Designing an antibody against a CAP domain protein

Our target is a CAP domain-containing protein from Rhodobacterales. The site we are looking at combines a loop rich in aromatic residues with neighbouring strands and parts of the nearby helices. The binder is an antibody Fv, made of a heavy and a light variable domain.

Here is the target: MAASSIPNGLRFTVDPRAQGQASASLAGEVNEMRRQQGLPLLRSLGELDRIAAARAADMARNGYFSHYDARGETVIKRVRESGLSSCRTSENIAFGQDTPLQTAIEWMRSPGHRKAMLDSKVDYIGTARAVAQGRAYWVAVFSRLC

And here is the starting antibody: VH: QVQLQQSGPGLVKPSGTLSLTCAVSGASIADGGYWSWVRQSPGRGLEWIGGIFATGFAHYSPSLKSRVTMSVDQPKNQFSLHLTSVTAADTAVYYCARGGPNLDYWGQGTLVTVSS VL: DIQLTQSPSSLSVSVGDRVTITCRASQAIGSNLAWYQQKPGKAPKLLLYAASSLASGVPSRFSGSGSGTDFTLTISSLQPEDFATYYCQHSEDLIFFGGGTKVEIK

Co-folded model of the target and the binder:
Amino acid sequence: MAASSIPNGLRFTVDPRAQGQASASLAGEVNEMRRQQGLPLLRSLGELDRIAAARAADMARNGYFSHYDARGETVIKRVRESGLSSCRTSENIAFGQDTPLQTAIEWMRSPGHRKAMLDSKVDYIGTARAVAQGRAYWVAVFSRLC
Amino acid sequence: QVQLQQSGPGLVKPSGTLSLTCAVSGASIADGGYWSWVRQSPGRGLEWIGGIFATGFAHYSPSLKSRVTMSVDQPKNQFSLHLTSVTAADTAVYYCARGGPNLDYWGQGTLVTVSS
Amino acid sequence: DIQLTQSPSSLSVSVGDRVTITCRASQAIGSNLAWYQQKPGKAPKLLLYAASSLASGVPSRFSGSGSGTDFTLTISSLQPEDFATYYCQHSEDLIFFGGGTKVEIK
Repeated sequence: MAASSIPNGLRFTVDPRAQGQASASLAGEVNEMRRQQGLPLLRSLGELDRIAAARAADMARNGYFSHYDARGETVIKRVRESGLSSCRTSENIAFGQDTPLQTAIEWMRSPGHRKAMLDSKVDYIGTARAVAQGRAYWVAVFSRLC
Repeated sequence: QVQLQQSGPGLVKPSGTLSLTCAVSGASIADGGYWSWVRQSPGRGLEWIGGIFATGFAHYSPSLKSRVTMSVDQPKNQFSLHLTSVTAADTAVYYCARGGPNLDYWGQGTLVTVSS
Repeated sequence: DIQLTQSPSSLSVSVGDRVTITCRASQAIGSNLAWYQQKPGKAPKLLLYAASSLASGVPSRFSGSGSGTDFTLTISSLQPEDFATYYCQHSEDLIFFGGGTKVEIK
């Protein structure tokens, strides 16, 4: 394949091949913060991991950073479409951290992100990471199944 | 290499509409990405105006949201900025750029002067 | 809105000097901070992202540090091509830039 046949879309901000990977270690770091606050630990759920992975990959592929995707939709709609019986859903996103620990610490320092991590009314978590040209996107999806 | 080439008039009358277009080469807007406009003036420095996806969904700066629209022309591989009801405060150098969290590629800049 | 305040607004320095520029966010933004260099008549150029990661092709004399609210750009030994204006930028809640720091010859 000639180099000129692949546009610069494989560079840092746009990588159409970026893939998300579930991050059990990020889920573990979130649960450690919850344990330190006396909260119940969240249970990992494979479908939430897949949703988080798709969110991370979408941001990496399209080079944006927002709870709203190209359709103007949030993770709430993705969870609803998945068929999970969720009655409460929220999302934390992060960009640029090297490790799950750094990500969780920085979320704890941000009031909105901390509120989501320490929500006493959710019981499941999905977590993921995607990388585009060395820039990491992190996603945690929090849900209550009812 | 991604290149962004701007076009549009450099002089706009007060209360008129500022319109600029950014032509993209080296990448296809249809493949995705997030395409932004930024402006720069001595009094306000760099100011992000908004960003748009290939789908036409856009985010806009809260301070400009009521006067700004952006659009994408996928067949022409271009995206555009429209700012209505302009005043002298809208005089600035306007840049198109690619990226979301960081703006990696920038157009050459267009000075737009709002003057009667 | 999360405001970014840069200081100083300008510096008069000599080639070879160590240059330090600061950027403070009004609320915590984690490590979601970038630095740009702009020379007169040119578009800004990305220098650093994620507070401390060098963009492609950027010389190692540039470095960044910080997280949360306080960030620093350092040029370890200023070169003639480094006279420019430097901007910080975050994308934590939409995109906002700092007011800039002009680095000029003494």

Every structure I describe is computed, and every effect comes from comparing predicted interfaces, so none of this is measured. Antibody residues are labelled heavy or light, and numbering runs sequentially along each chain rather than by an antibody scheme. Each mutant is made from the best design so far, which I call the parent sequence, and is judged against it.

1. We begin in CDR-H2 with heavy F53W, where the phenylalanine rests against target Y64, D69 and A70. In this model, the swap appears to leave the antibody far worse at binding. No reliable placement on the target emerges, so I can only infer that the larger indole does not fit the space. We keep the phenylalanine.

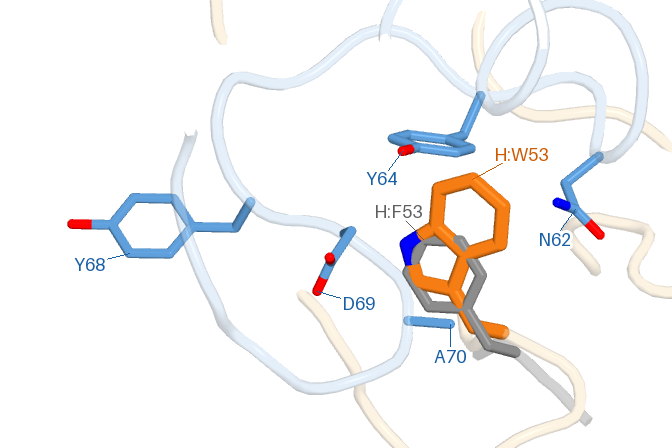
Heavy F53W overlaid on the parent pose near target Y64, D69 and A70, with the old side chain gray, the new one orange and target residues blue. Throughout, dashed lines are the polar contacts of just the one model drawn; the text follows the consensus of the predictions, so the two can differ.

2. Light N32I changes a CDR-L1 asparagine that just grazes target F65 and F95. Binding-wise, the mutant is predicted to be about unchanged. Isoleucine settles against both rings, and heavy D104 reaches target F12, but packing is lost between heavy N102 and target R135 and between light A50 and target G96. Gains and losses may cancel, and the parent sequence stands.

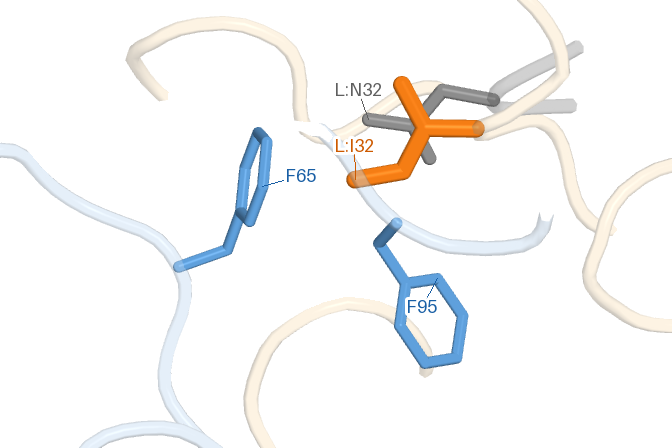
Light N32I beside target F65 and F95.

3. Heavy T55V replaces a CDR-H2 threonine that lies against target A70 and hydrogen-bonds to its backbone. If the antibody undergoes this swap, the complex is expected to form much less readily. The prediction offers no trustworthy pose. Valine has nearly the same shape but no hydroxyl, which suggests that the hydrogen bond matters. Threonine stays.

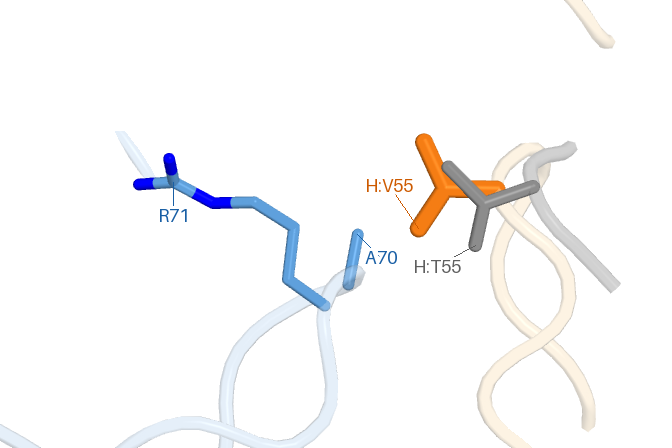
Heavy T55V overlaid on the parent pose, with target A70 and R71.

4. Also in CDR-H2, heavy H59Q alters a histidine that brushes target S66 and Y68. What is modeled here is a ring giving way to a flexible amide, and it appears to enhance binding. Glutamine hydrogen-bonds to target S66 and the pose shifts, while heavy P101 lets go of target F65 and heavy N102 of target R135. The amide may simply reach the serine more easily. This becomes the parent sequence.

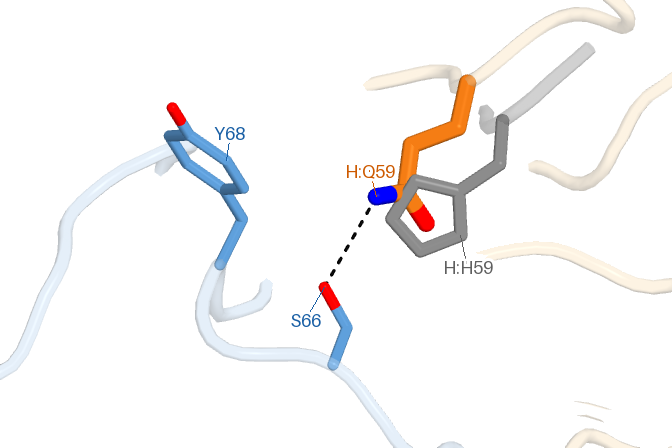
Heavy H59Q with target S66 and Y68.

5. Light S53D puts a negative charge at a CDR-L2 position with no consistent target contact. Under this swap, predicted binding is far worse. Aspartate finds no steady partner either. Elsewhere, light A28 meets target R109 and heavy F57 leaves target A70, but these changes do not explain so large a drop. We keep the serine.

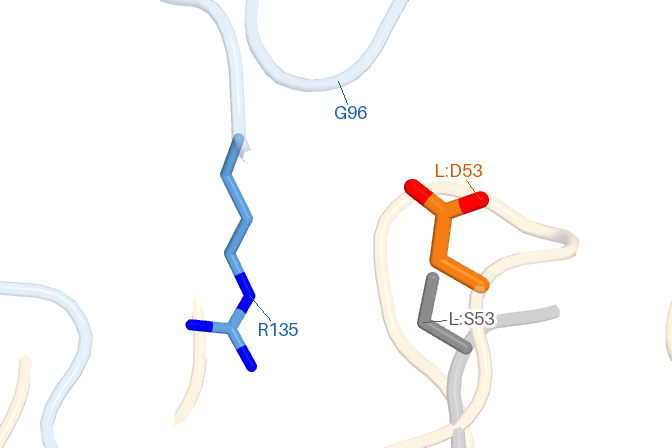
Light S53D, shown with target G96 and R135.

6. Light S31V is in CDR-L1. This serine hydrogen-bonds to target Q102 and E106 in the starting design, but in the current parent it only skims those residues, along with target F95 and Q97. Here's my read of the prediction: probably a gain in affinity. Valine nestles against target G96 and Q97. Light S67 also hydrogen-bonds to target E106, light A28 meets target R109, and heavy P101 regains target F65. A small nonpolar group seems to seat this loop better, and we carry it forward.

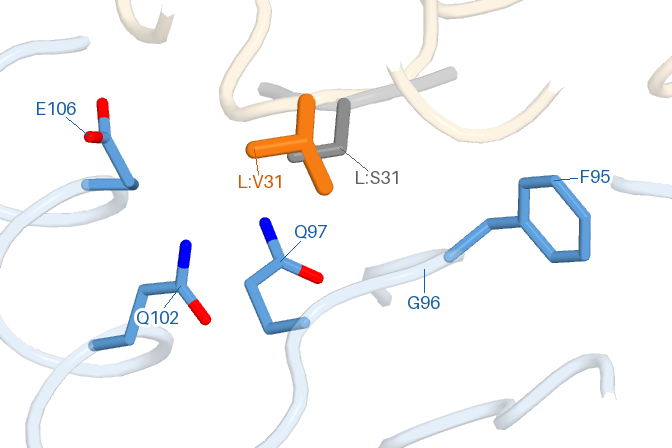
Light S31V among target F95, G96, Q97, Q102 and E106.

7. Now to CDR-H3 and heavy G100R, where the glycine's backbone hydrogen-bonds to the backbone of target G63. In the model, this leaves the antibody much worse at binding. Arginine leans on target F65 and bonds to its backbone, but the link to G63 is gone. That close main-chain approach probably needs glycine's small size or flexibility, so glycine remains.

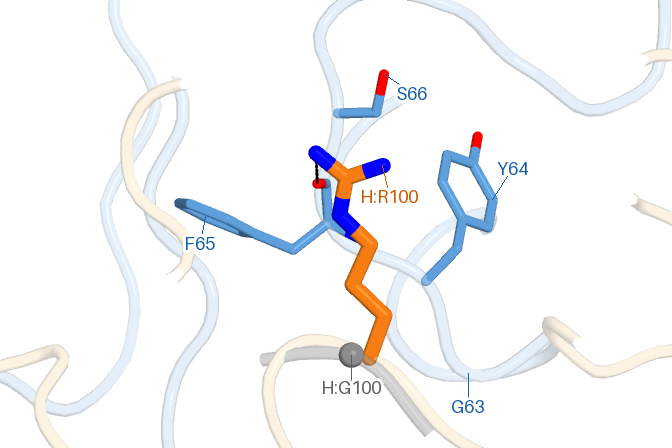
Heavy G100R alongside target G63, Y64, F65 and S66.

8. Heavy F57L removes a CDR-H2 ring that lies across target Y68, A70 and G72. As for binding, the mutant is predicted to be severely impaired. Leucine touches target A70 and R71 but gives up Y68 and G72, and heavy T55 stops packing against target A70. A branched side chain apparently cannot cover this surface as a flat ring does. The swap is dropped.

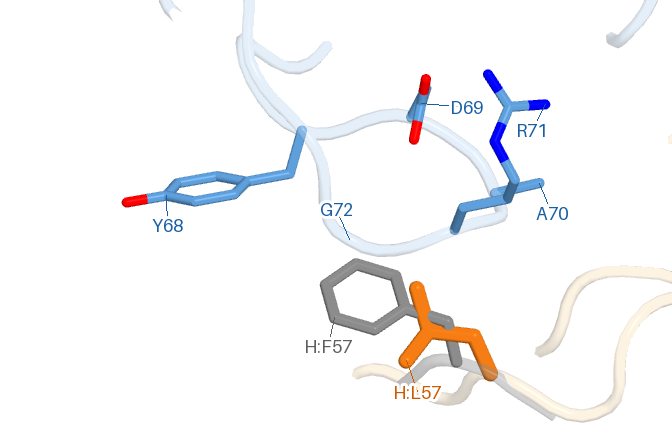
Heavy F57L against the target loop from Y68 to G72.

9. Heavy Y105I changes a CDR-H3 tyrosine that has no lasting contact with the target. With this swap, the complex is expected to form about as readily as before. Isoleucine does reach target F12, but that contact may be too peripheral to count for much. We stay with the parent sequence.

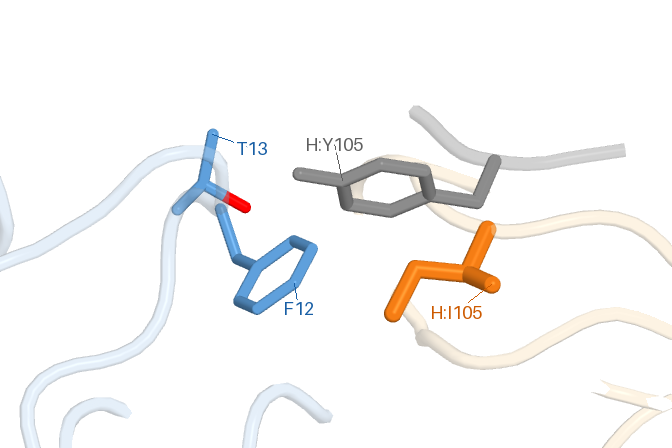
Heavy Y105I near target F12 and T13.

10. Light N32G returns us to the CDR-L1 asparagine, which now sits against target F95. What is modeled is the removal of its side chain, and it appears to impair binding greatly. Glycine hardly reaches F95, although light E92 gains a hydrogen bond to target H113. Since isoleucine is tolerated in an earlier parent, I suspect this position needs some bulk more than a particular chemistry. Asparagine is retained.

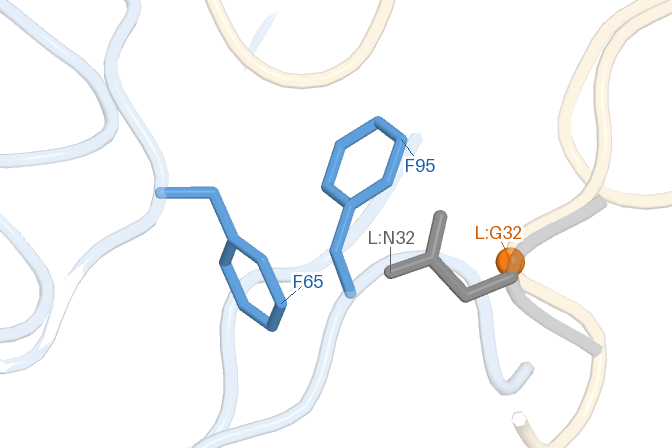
Light N32G with target F65 and F95.

11. In the same loop, light G30H adds a ring to a glycine in faint contact with target Q97 and E106. Under this swap, computed binding is much worse. There is no dependable pose to inspect. Histidine might crowd the target, or the loop might need a backbone shape that favors glycine. The parent sequence is unchanged.

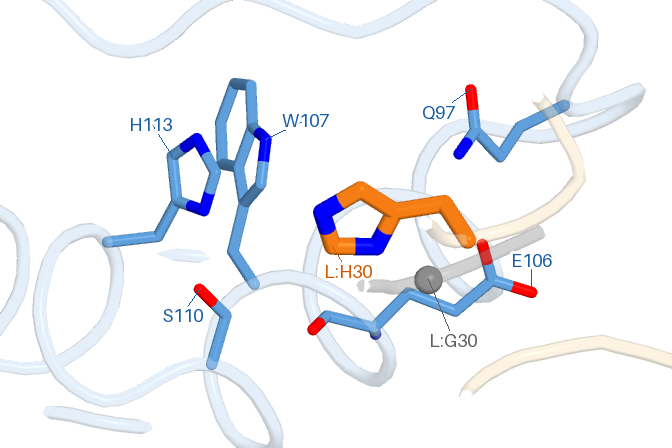
Light G30H, shown with target Q97, E106, W107, S110 and H113.

12. Heavy G26S/F57R pairs two swaps. The CDR-H1 glycine has no regular target contact, while the CDR-H2 phenylalanine covers target Y68, A70 and G72. My read of the model: probably a loss in affinity. Serine grazes target L10 and R11. Arginine bonds to the backbone of target D69 and lies along A70, R71 and G72, but misses Y68. Heavy D104 recovers its original salt bridge to target R135, and light A50 its contact with target G96. I cannot separate the swaps, though leucine at heavy 57 also loses target Y68. Neither is kept.

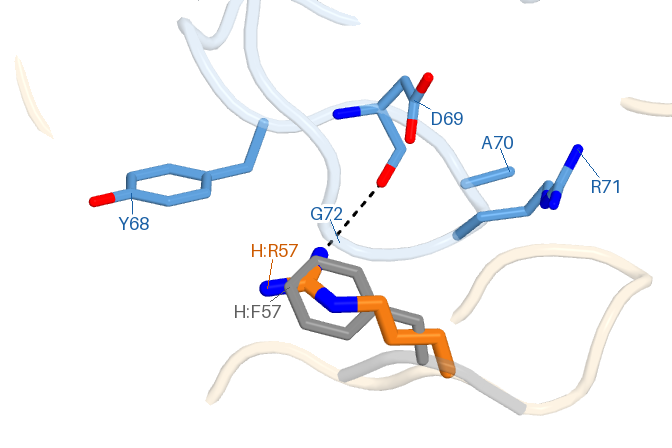
Heavy F57R beside target Y68, D69, A70, R71 and G72.

13. Heavy N102S/L103I changes adjacent CDR-H3 residues. The asparagine now only brushes target F95, and the leucine has no stable contact. In this model, the pair appears to leave the antibody better at binding. Serine hydrogen-bonds to target R135, while isoleucine stays out of the interface. Heavy Y34 regains its backbone bond to target N62, and light A50 again meets target G96. The short hydroxyl may suit the arginine, or isoleucine may adjust the loop from behind, so neither gets sole credit. Both enter the parent sequence.

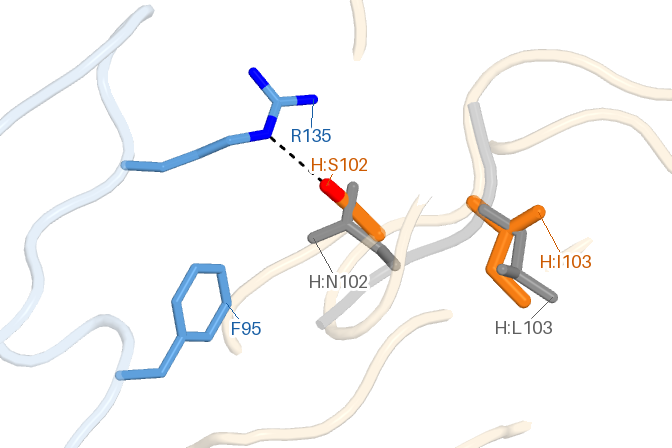
Heavy N102S/L103I with target F95 and R135.

14. Heavy Y34I replaces a CDR-H1 tyrosine that presses against target Y64 and shares a main-chain hydrogen bond with target N62. Binding-wise, this mutant is predicted to be impaired. Isoleucine still touches Y64, but the pose shifts and the main-chain pairing with N62 passes to heavy G33. Heavy P101 loses target Y64, and heavy F57 loses target A70. The tyrosine likely helps hold several loops in register, and we keep it.

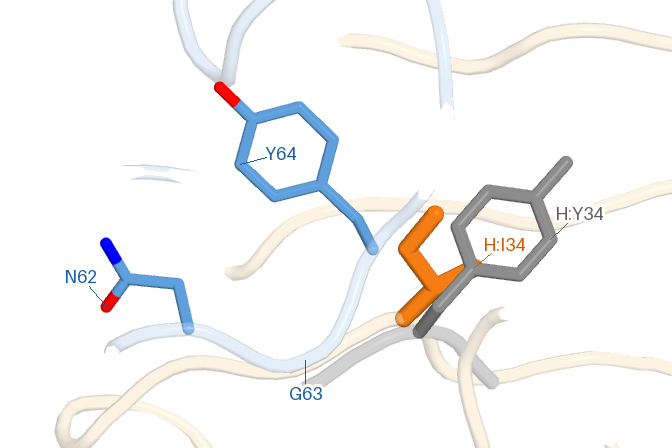
Heavy Y34I next to target N62, G63 and Y64.

15. Heavy F53L/F57L replaces both CDR-H2 phenylalanines, the first contacting target Y64, D69 and A70, the second target Y68, A70 and G72. If the antibody takes both swaps, the complex is predicted to form far less readily. No convincing pose is found. Heavy F57L is already damaging alone, so we cannot tell what heavy F53L adds, but nonpolar character by itself seems insufficient for this pair. Both rings stay.

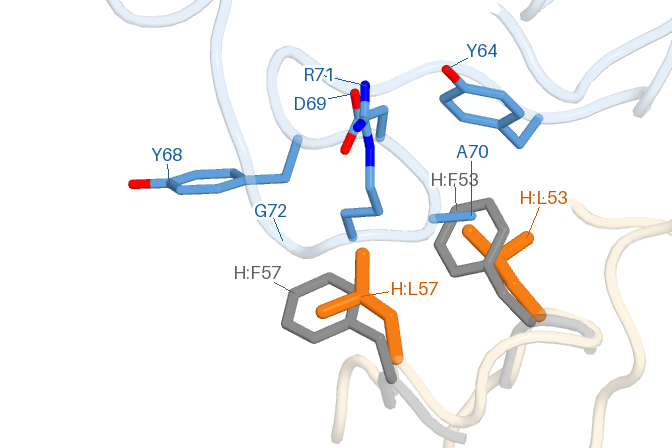
Heavy F53L/F57L overlaid on the parent pose, with target Y64 and Y68 through G72.

16. Heavy Y34A/P101L changes the tyrosine that engages target N62 and Y64, together with a CDR-H3 proline tucked among target Y64, F65, F95 and Y137. Modeled together, the swaps appear to impair binding severely. Alanine makes no steady contact, and leucine keeps only F65 and F95. The pose shifts, bringing new contacts with target L10, F12 and R71, but heavy G33 and Q59 lose their hydrogen bonds and heavy F53 leaves target D69. Releasing target Y64 at both positions may be the cause, though I cannot apportion the effect. We discard the pair.

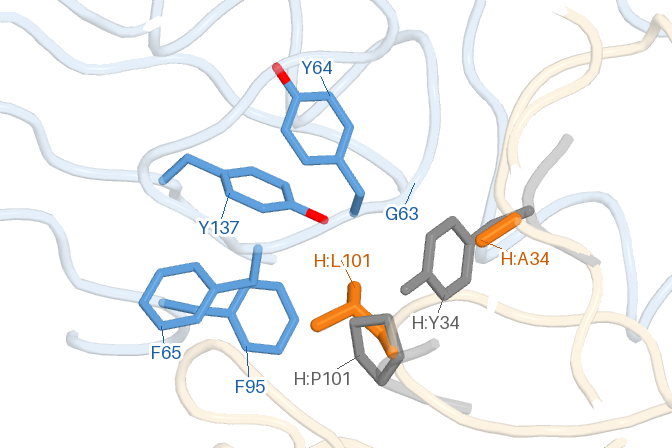
Heavy Y34A/P101L with target Y64, F65, F95 and Y137, the parent antibody overlaid on the mutant pose.

17. Heavy Q59W puts an indole in place of the CDR-H2 glutamine that hydrogen-bonds to target S66. Under this swap, binding is predicted to be far worse. The antibody cannot be placed with confidence. Given that glutamine also outperforms histidine, a slender, flexible polar side chain probably suits this spot better than a ring. Glutamine stays.

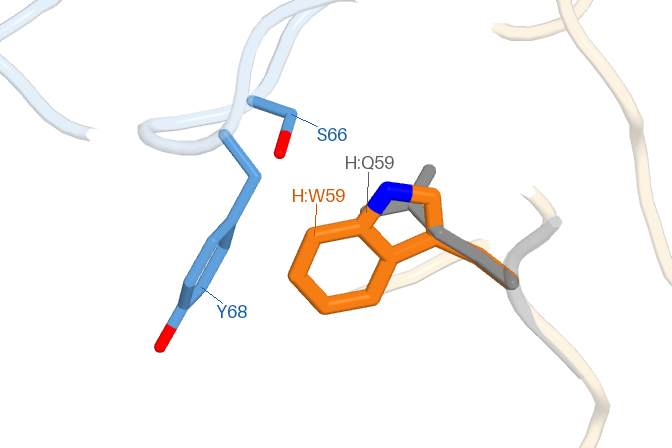
Heavy Q59W overlaid on the parent pose, near target S66 and Y68.

The best design overall is mutant 13, carrying heavy H59Q/N102S/L103I and light S31V. Its predicted binding is far better than that of the starting antibody, and its interface is modeled with confidence.

Here is its sequence: VH: QVQLQQSGPGLVKPSGTLSLTCAVSGASIADGGYWSWVRQSPGRGLEWIGGIFATGFAQYSPSLKSRVTMSVDQPKNQFSLHLTSVTAADTAVYYCARGGPSIDYWGQGTLVTVSS VL: DIQLTQSPSSLSVSVGDRVTITCRASQAIGVNLAWYQQKPGKAPKLLLYAASSLASGVPSRFSGSGSGTDFTLTISSLQPEDFATYYCQHSEDLIFFGGGTKVEIK

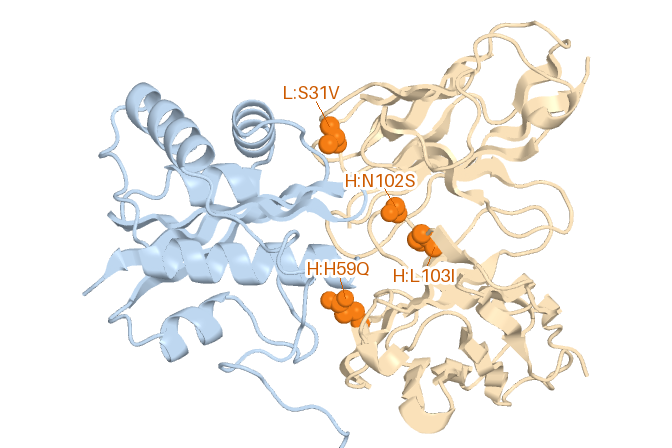
The whole final complex, with the target pale blue, the antibody pale orange and the side chains that differ from the start as orange spheres.

So what does this target want? Along its loop and the adjoining N62, the predictions favor aromatic rings: tyrosine at heavy 34 and phenylalanine at heavy 53 against target Y64, and phenylalanine at heavy 57 against target Y68. Beside them belong modest polar side chains, with heavy T55 bonding to the backbone of target A70 and heavy Q59 to target S66.

In CDR-H3, they favor glycine at heavy 100 for pairing with target G63, and they retain proline at heavy 101 in the target's aromatic cluster. Heavy S102, facing target R135, is favored together with heavy I103. On the light chain, they prefer glycine at 30, a small nonpolar valine at 31 against target G96 and Q97, and enough side chain at 32 to reach target F95.

The predictions argue against tryptophan at heavy 53 or 59, large residues in place of heavy G100 or light G30, and aspartate at light 53. They also discourage removing the hydroxyl at heavy 55 or the rings at heavy 34 and 57, even when the replacement makes new contacts of its own.